# A nanobody against the C-terminal domain of an EF-Tu/EF1A protein

How do you grip a surface that is greasy and charged at once? At this site, an exposed phenylalanine and two prolines share space with aspartates and open loop backbone. A binder must cover the hydrocarbon while giving the polar groups partners as good as the water they lose.

Our target is a translation elongation factor EFTu/EF1A C-terminal domain-containing protein from a Flavobacteriales bacterium.

Target sequence: MSTSSEIFAQIAFLSTKNGGRSVPFGQGFSPKLVFDSSPCEYFTIFNLSDSDTLFPGDQIKLQLQIKGNPGIHLHKGASFILLEGQRTIGSGTIMDILSEQ

Starting nanobody: QVQLQESGGGLVQAGGSLRLSCAASGSEVSLMPMGWYRQAPGKEREFVAGIRLDGETFYADSVKGRFTISRDNDTVYLQMNSLKPEDTAVYYCAAFLLRTEGPRPIDSYWGQGTQVTVSS

Co-folded model of the target and the binder:
Amino acid sequence: MSTSSEIFAQIAFLSTKNGGRSVPFGQGFSPKLVFDSSPCEYFTIFNLSDSDTLFPGDQIKLQLQIKGNPGIHLHKGASFILLEGQRTIGSGTIMDILSEQ
Amino acid sequence: QVQLQESGGGLVQAGGSLRLSCAASGSEVSLMPMGWYRQAPGKEREFVAGIRLDGETFYADSVKGRFTISRDNDTVYLQMNSLKPEDTAVYYCAAFLLRTEGPRPIDSYWGQGTQVTVSS
């Protein structure tokens, strides 16, 4: 069963020197998201076009999709980290929930 | 608005060197990270090198140690050494303005591209 939510979030990507990625990221970037309130990992899809590039150390506000059903953990103001494998590459806060399925 | 113009492409023998230049003009260019991308025929465009405002540089694994990105005011350079036939591609300069407001996180600007051909 697939379930997804669209959120608007503020995200800060770790710089390379602080342990983040060593290369930039663009379309197809699909880190896992972990809410501070739960150990569960959720797949994400970032709303980036094929011409967009983000660099380690960037701070942005953007729309992303969270796959799965986080339940009560999904709310405005919720904090989370972003993972690529076992590496933390950033953190963020939900500013708004745009849709849920 | 931002305009980017690449130059310095051409034909070179394997093992040779080329230096690409990207002249940037427009408001806020001095505030933007910039980078080089390339696209070979039949392949997807790929990241080559990038430089942030604080001077931090980034390279794709395939070019690390051979290519050097640098910036002098509003001009960005890509020094390409030890060129290989697989480096043959159209090279694009790009600049990225991070947004703090509005519907999209990034305004992306691209040049028209310059051809680099490395003969075996």
């Amino acid at each position: 069963m697939s379930t997804s939510s669209e959120i608007f979030a503020q995200i800060a990507f770790l710089s390379t020197k602080n342990g983040g990625r060593s290369v930039p990221f663009g379309q197809g970037f699909s880190p896992k998201l972990v809410f501070d309130s739960s150990p569960c990992e959720y797949f994400t899809i970032f709303n980036l076009s094929d011409s967009d590039t983000l660099f380690p150390g960037d701070q942005i506000k953007l729309q992303l999709q969270i796959k799965g059903n986080p339940g009560i953990h999904l709310h405005k103001g919720a904090s989370f980290i972003l993972l690529e494998g076992q590496r933390t590459i950033g953190s963020g806060t939900i500013m708004d929930i745009l849709s849920e399925q | 608005q931002v305009q980017l113009q690449e130059s310095g492409g051409g034909l070179v023998q394997a093992g040779g060197s080329l230096r690409l230049s990207c002249a940037a003009s427009g408001s806020e260019v001095s505030l933007m990270p910039m980078g080089w991308y390339r696209q070979a025929p039949g392949k997807e465009r790929e990241f080559v090198a990038g430089i942030r405002l604080d001077g931090e540089t980034f390279y794709a694994d395939s070019v690390k140690g051979r290519f050097t990105i640098s910036r002098d005011n509003d001009t960005v350079y890509l020094q390409m050494n030890s060129l290989k036939p697989e480096d043959t591609a159209v090279y694009y300069c790009a600049a990225f303005l991070l947004r703090t407001e509005g519907p999209r996180p990034i305004d992306s600007y691209w040049g028209q591209g310059t051809q680099v051909t490395v003969s075996s």

Every structure and outcome here is a computational estimate, and none has been measured. Numbering runs sequentially along each chain, without an antibody scheme. Mutations are always in the nanobody, and each candidate is built on and compared with the best design so far, the incumbent.

## Around the target's Phe55

We begin with Glu56 to Leu, Phe96 to Leu and Thr100 to Gly. Phe96, in CDR3, lies against the target's Asp52, Thr53 and Phe55, while the other two only graze its Thr16 and Lys61. Predicted affinity is lower, and the model finds no reliable pose. Losing the aromatic ring is a plausible cause, though three mutations share the blame.

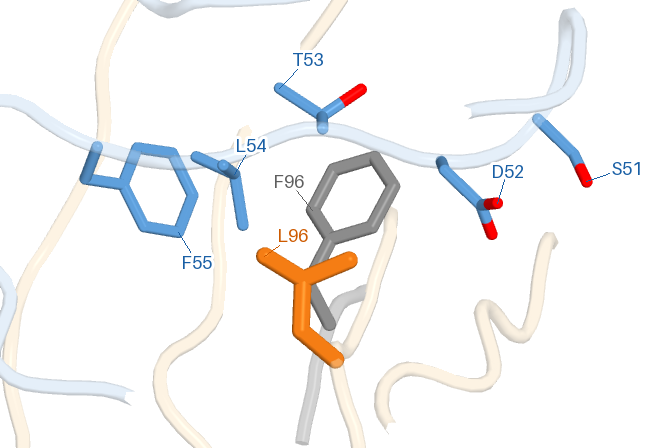
Phe96 to Leu beside target Asp52, Thr53 and Phe55, with the old side chain gray, the new one orange and the target's residues blue. The close-ups each come from a single predicted structure, whose polar contacts are dashed; the discussion ignores those that don't recur across predictions.

Next come Phe58 to Leu and Pro105 to Asp. The CDR2 phenylalanine covers the target's Pro24, Phe55 and Pro56, and the CDR3 proline rests on its Ile60 and Leu62. This candidate is predicted to bind more weakly, with no dependable placement. A carboxylate facing two aliphatic side chains may be costly.

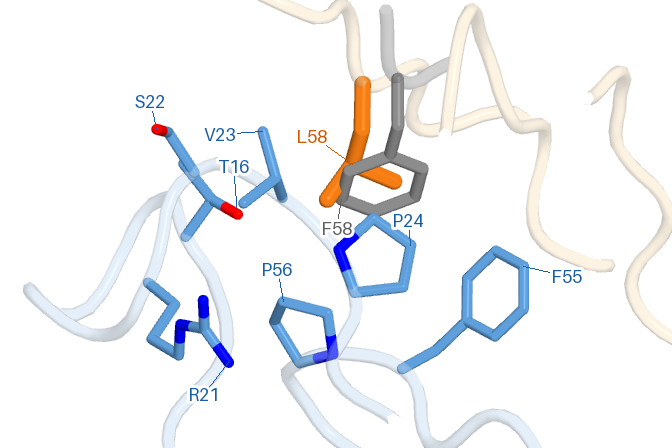
Phe58 to Leu near target Pro24, Phe55 and Pro56.

Now take Pro33 to Tyr alone, in CDR1, where the proline touches the target's Phe55. Predicted affinity falls and the pose becomes uncertain. Perhaps a broad, rigid ring cannot fit so close to that phenylalanine.

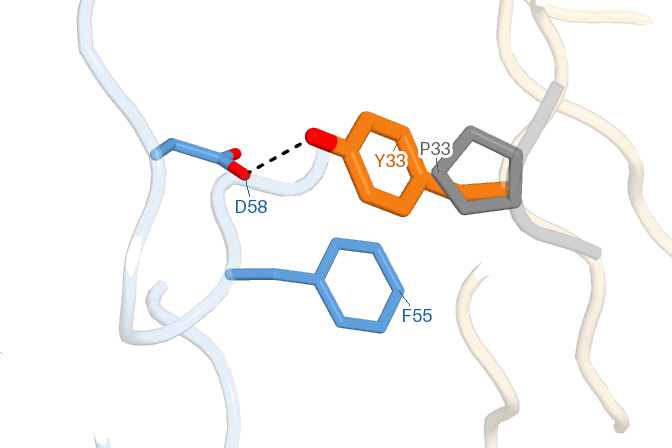
Pro33 to Tyr beside target Phe55 and Asp58.

## The target's loop from Ser51 to Asp58

Gly50 to Trp comes with Ser108 to His. The CDR2 glycine just brushes the target's Phe55, and the CDR3 serine hydrogen-bonds to its Ser51 backbone and Asp52. The pair lowers predicted affinity and leaves the complex ill-defined. Both add bulk, so either could crowd the interface.

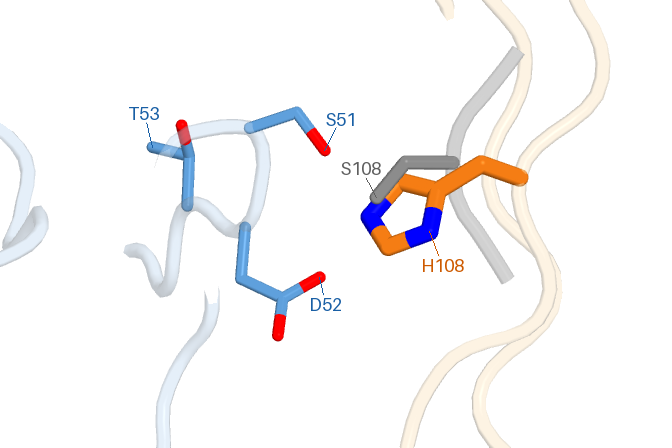
Ser108 to His near target Ser51, Asp52 and Thr53.

What about Ser108 to Lys by itself, replacing those two hydrogen bonds with a positive charge? Again, predicted affinity is lower, with no trustworthy pose. The target's Asp52 is close, but a short hydroxyl probably suits this spot better than a long chain does.

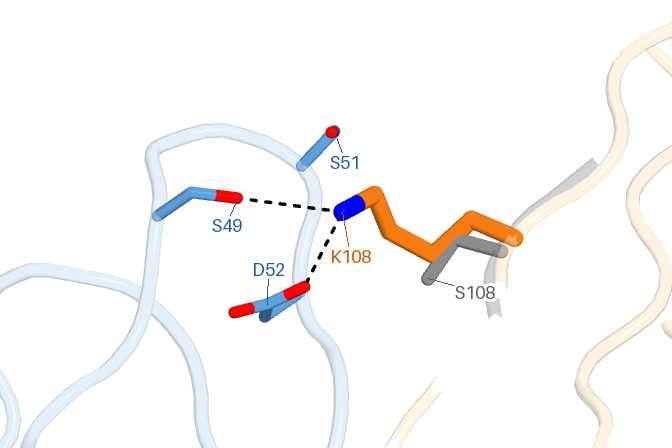
Ser108 to Lys near target Ser49, Ser51 and Asp52.

Another candidate combines Gly50 to Tyr, at the edge of the target's Phe55, with Arg52 to Lys. That CDR2 arginine lies on the target's Phe55 and Gly57 and forms a salt bridge with its Asp58. Modelled binding weakens, and no clear arrangement emerges. Lysine keeps the charge, so I suspect the ring replacing glycine, without being able to isolate it.

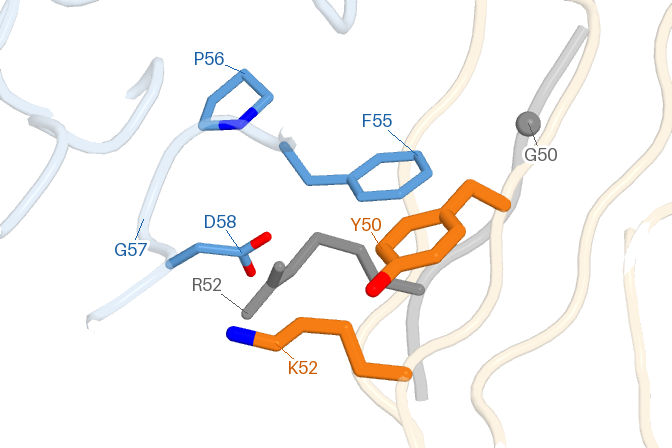
Arg52 to Lys and Gly50 to Tyr along target Phe55, Pro56, Gly57 and Asp58.

Back in CDR3, consider Ile106 to Thr with Ser108 to Glu. The isoleucine contacts the target's Asp52 and Leu54, next to the serine's hydrogen bonds. Predicted affinity drops, and the docking is unresolved. Glutamate may both crowd the site and repel that aspartate.

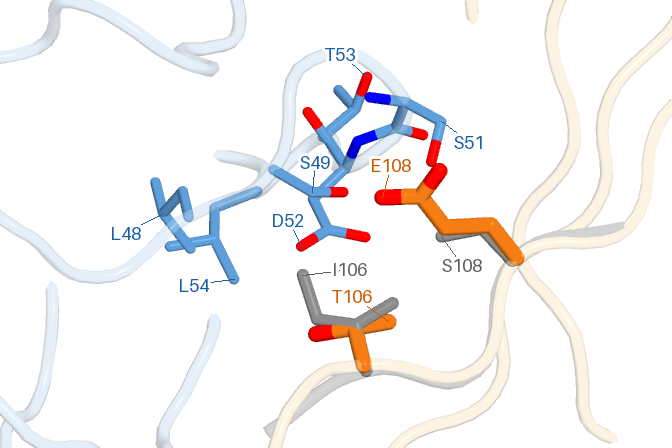
Ile106 to Thr and Ser108 to Glu, overlaid on the earlier design's pose, near target Ser51, Asp52 and Leu54.

Then we have Phe58 to Tyr, Arg104 to Asn and Ser108 to Lys. Phe58 covers the target's proline-flanked patch and Ser108 bonds to its loop, while Arg104 has no steady partner. The result is lower predicted affinity and no convincing pose. Lys108 has already lost on its own, so we learn little about its companions.

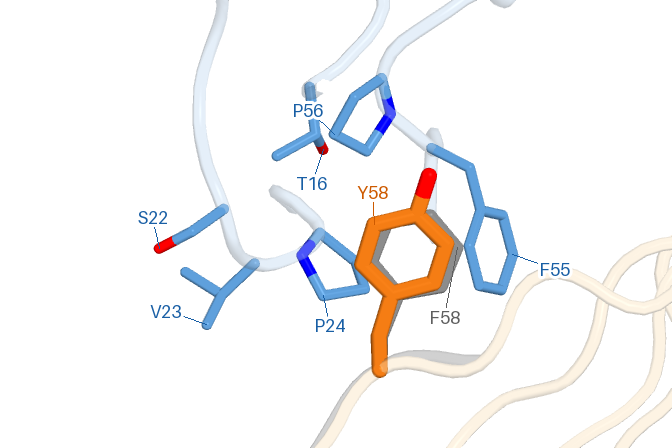
Phe58 to Tyr, overlaid on the earlier design's pose, near target Pro24, Phe55 and Pro56.

Arg52 to Asn, Tyr59 to Met and Phe96 to Gln also arrive together. They replace the salt bridge to the target's Asp58, a glancing contact with its Val23, and the ring against its Phe55. Predicted binding is weaker, and the model cannot settle on a complex. Changing two central contacts at once may remove too much support.

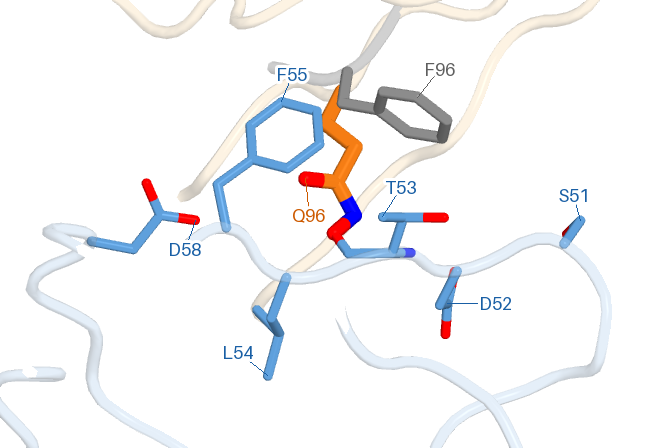
Phe96 to Gln among target Asp52, Thr53, Phe55 and Asp58.

Now try Phe96 to Tyr, again facing the target's Phe55, and Leu98 to Phe, where the leucine meets its Asp58 and Ile60. Here too predicted affinity is lower, without a credible pose. Both side chains grow, and this part of CDR3 may have no spare room.

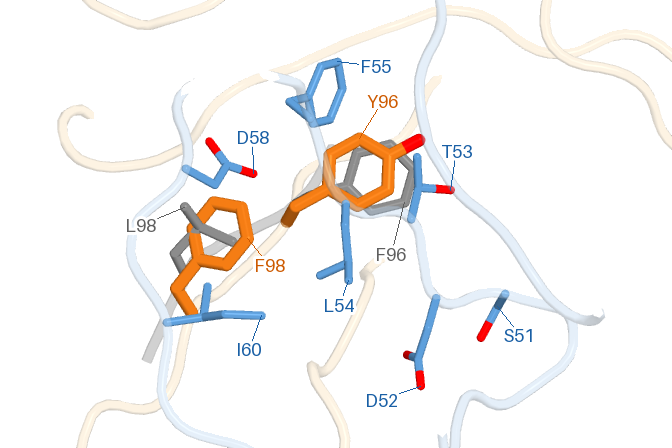
Phe96 to Tyr and Leu98 to Phe near target Thr53, Phe55, Asp58 and Ile60.

Arg52 to Gln, on its own, removes the charge that pairs with the target's Asp58. Predicted affinity is higher, and this candidate becomes the incumbent. Gln52 hydrogen-bonds to the target's Asp58 and Pro56 backbone, while the nanobody's Glu56 now engages the target's Thr16 and Lys17 backbone. The amide seems to have the reach and geometry to let CDR2 seat better, even without a salt bridge.

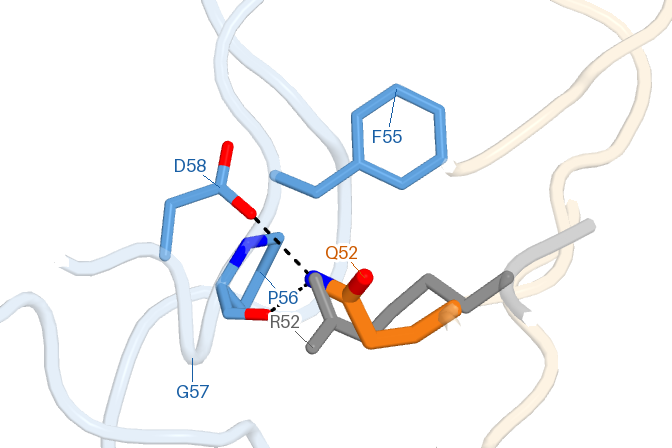
Arg52 to Gln beside target Phe55, Pro56, Gly57 and Asp58.

## The flanks at target Asp52 and Pro24

With Gln52 in place, we test Ile106 to Asn, at the contact with the target's Asp52 and Leu54. Predicted affinity is far lower, and the pose is no longer secure. Asparagine may present its polar groups at the wrong distance while giving up isoleucine's packing.

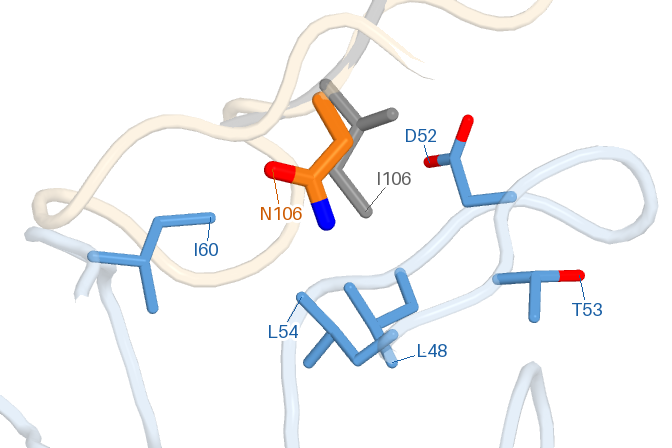
Ile106 to Asn, overlaid on the earlier design's pose, near target Asp52, Thr53 and Leu54.

In CDR2, Ile51 to Leu, Phe58 to Gln and Tyr59 to Leu come as a set. Phe58 now sits on the target's Thr16, Phe55 and Pro56, while the other two skim its Phe55 and Val23. Predicted affinity falls steeply, with no reliable placement. Putting an amide on a mostly nonpolar patch is the likeliest cost.

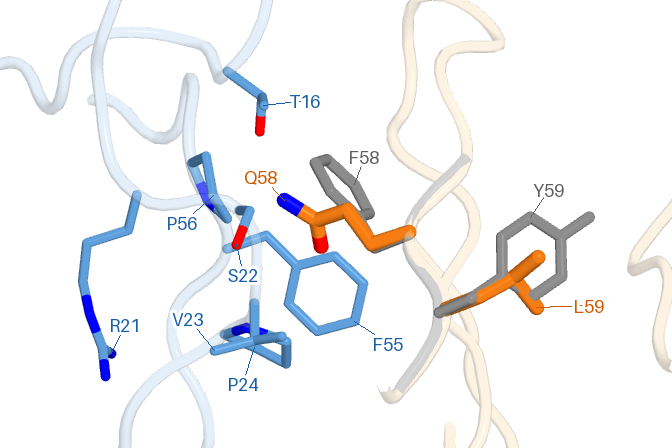
Phe58 to Gln and Tyr59 to Leu, overlaid on the earlier design's pose, near target Val23, Pro24, Phe55 and Pro56.

The next candidate spans all three CDRs: Pro33 to Asn, Phe58 to Leu and Ile106 to Thr. The first two old residues touch the target's Phe55, and the third its Asp52 and Leu54. Predicted affinity rises, and all three mutations are carried forward.

Asn33 stays against the target's Phe55 and hydrogen-bonds to its Asp58, while Leu58 covers its Pro24, Phe55 and Pro56. Thr106 bonds to the target's Asp52 through both backbone and side chain, and also to its Thr53 backbone. Elsewhere, Gln52 gains contact with the target's Phe55 but releases its Asp58, and framework Tyr37 loses a bond to its Thr53. The new polar pairings probably outweigh these losses, though no single mutation can claim the gain. Notice that Leu58 and Thr106 each appeared earlier in a losing combination.

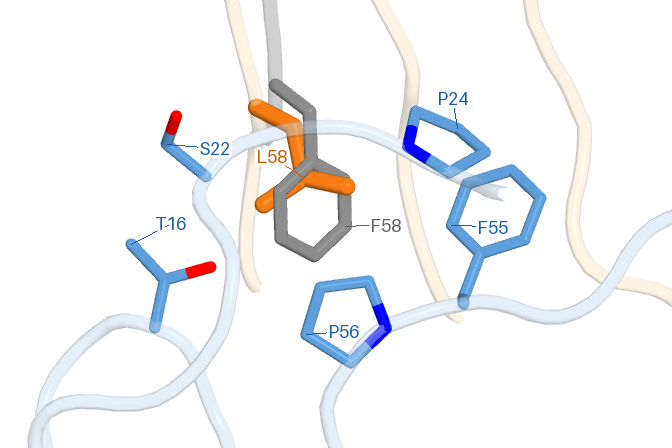
Phe58 to Leu against target Pro24, Phe55 and Pro56.

## The aromatic center and its rim

On this incumbent, Phe96 to Leu is tested alone, replacing the ring on the target's Thr53 and Phe55. We get a large drop in predicted affinity and no well-defined complex. Leucine is also hydrophobic, so phenylalanine's flat shape and size probably matter.

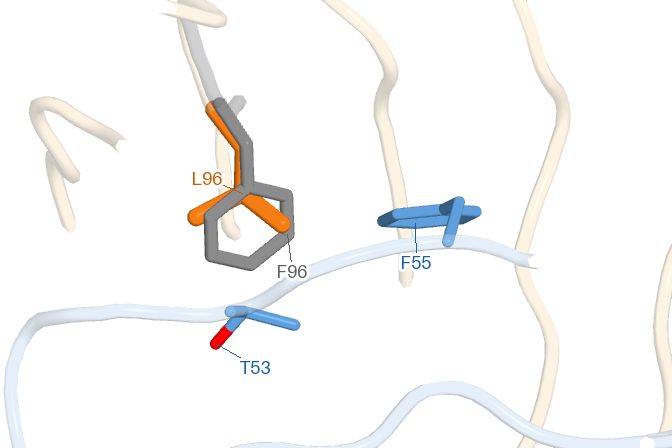
Phe96 to Leu beside target Thr53 and Phe55.

Next, Leu58 to Phe accompanies Thr106 to Ser, altering the cover over the target's Pro24, Phe55 and Pro56 and the bonds to its Asp52 and Thr53. Predicted affinity is lower. Phe58 spreads further, adding the target's Thr16 and Val23, but Ser106 keeps only the bond to its Thr53 backbone. Threonine's methyl may help orient the hydroxyl, and the wider packing does not appear to compensate.

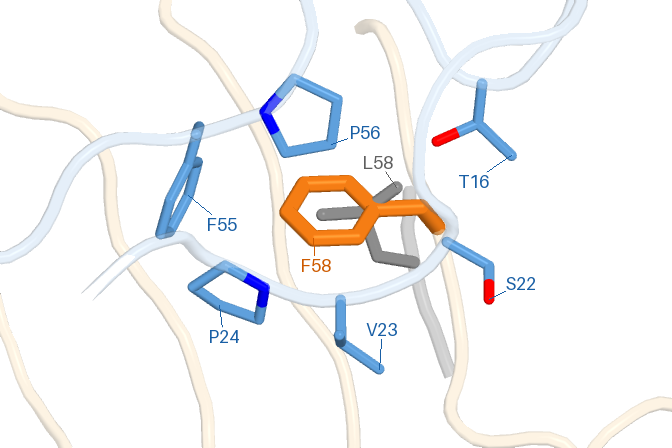
Leu58 to Phe near target Thr16, Val23, Pro24, Phe55 and Pro56.

Leu58 to His changes only the residue on that patch of prolines and phenylalanine. The model predicts much weaker binding and offers no firm pose. Since leucine and phenylalanine both fit here, histidine's polarity is the probable problem.

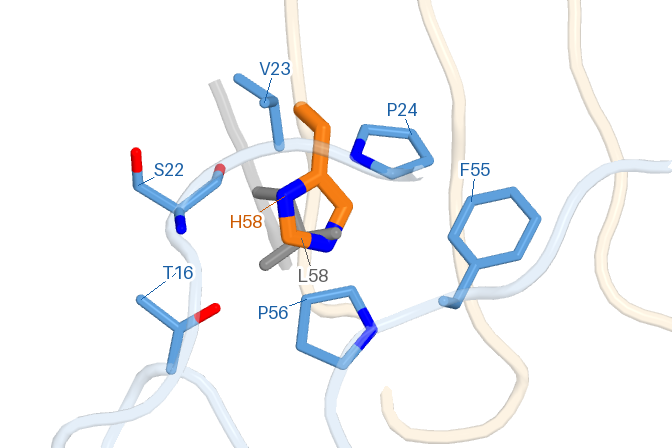
Leu58 to His near target Pro24, Phe55 and Pro56.

Ser108 to Tyr replaces a serine that now bonds only to the target's Ser51 backbone. Predicted affinity plunges, and the placement is uncertain. Tyrosine carries its hydroxyl much farther out, and the result fits the other larger residues tried here: space seems tight.

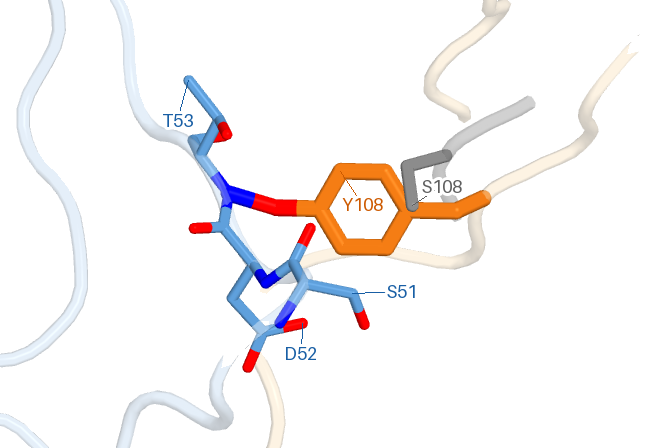
Ser108 to Tyr near target Ser51, Asp52 and Thr53.

Now consider Asn33 to Arg with Arg104 to Ser. Asn33 touches the target's Phe55 and Asp58, and in this incumbent Arg104 has a hydrogen bond to its Ser49 and a salt bridge to its Asp52. Predicted affinity is higher, so both mutations stay.

Arg33 lies along the target's Phe55, forms a salt bridge with its Asp58 and bonds to its Thr53 backbone. Ser104 scarcely reaches the target. Leu58 shifts from the target's Pro24 and Phe55 toward its Val23, and Thr106 loses its backbone bond to the target's Asp52. A flexible arginine may thread in where tyrosine could not, making a central salt bridge worth more than a peripheral one, although the two mutations are never separated.

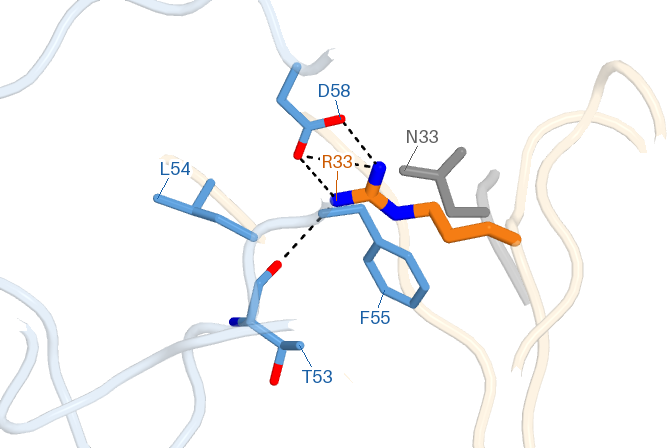
Asn33 to Arg beside target Thr53, Phe55 and Asp58.

## What this surface asks of a binder

That candidate is the best overall, with a confidently modelled interface and far higher predicted affinity than the start. It carries Arg33, Gln52, Leu58, Ser104 and Thr106.

Final nanobody: QVQLQESGGGLVQAGGSLRLSCAASGSEVSLMRMGWYRQAPGKEREFVAGIQLDGETLYADSVKGRFTISRDNDTVYLQMNSLKPEDTAVYYCAAFLLRTEGPSPTDSYWGQGTQVTVSS

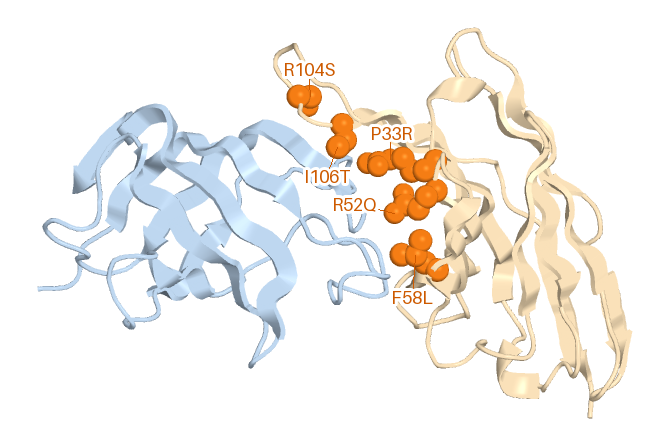
The whole final complex, with the target pale blue, the nanobody pale orange and the side chains that differ from the start as orange spheres.

The predictions favor surrounding the target's Phe55 with the nanobody's Phe96, Arg33 and Gln52. Position 96 prefers phenylalanine, while arginine at 33 also pairs with the target's Asp58, and glutamine at 52 reaches its Pro56 backbone. Along the target's Ser51 to Thr53, they favor small hydroxyl residues, Thr106 and Ser108. Nonpolar side chains suit the flanks: the nanobody's Phe47 and Leu58 cover the target's Val23, Pro24 and Pro56 between them, and its Leu98 and Pro105 meet the target's Ile60.

The same predictions argue against tyrosine at nanobody position 33, a polar residue at 58, leucine at 96, asparagine at 106 and bulk at 108. On weaker evidence from combined mutations, they also disfavor large rings at 50 and 98 and an acid at 105.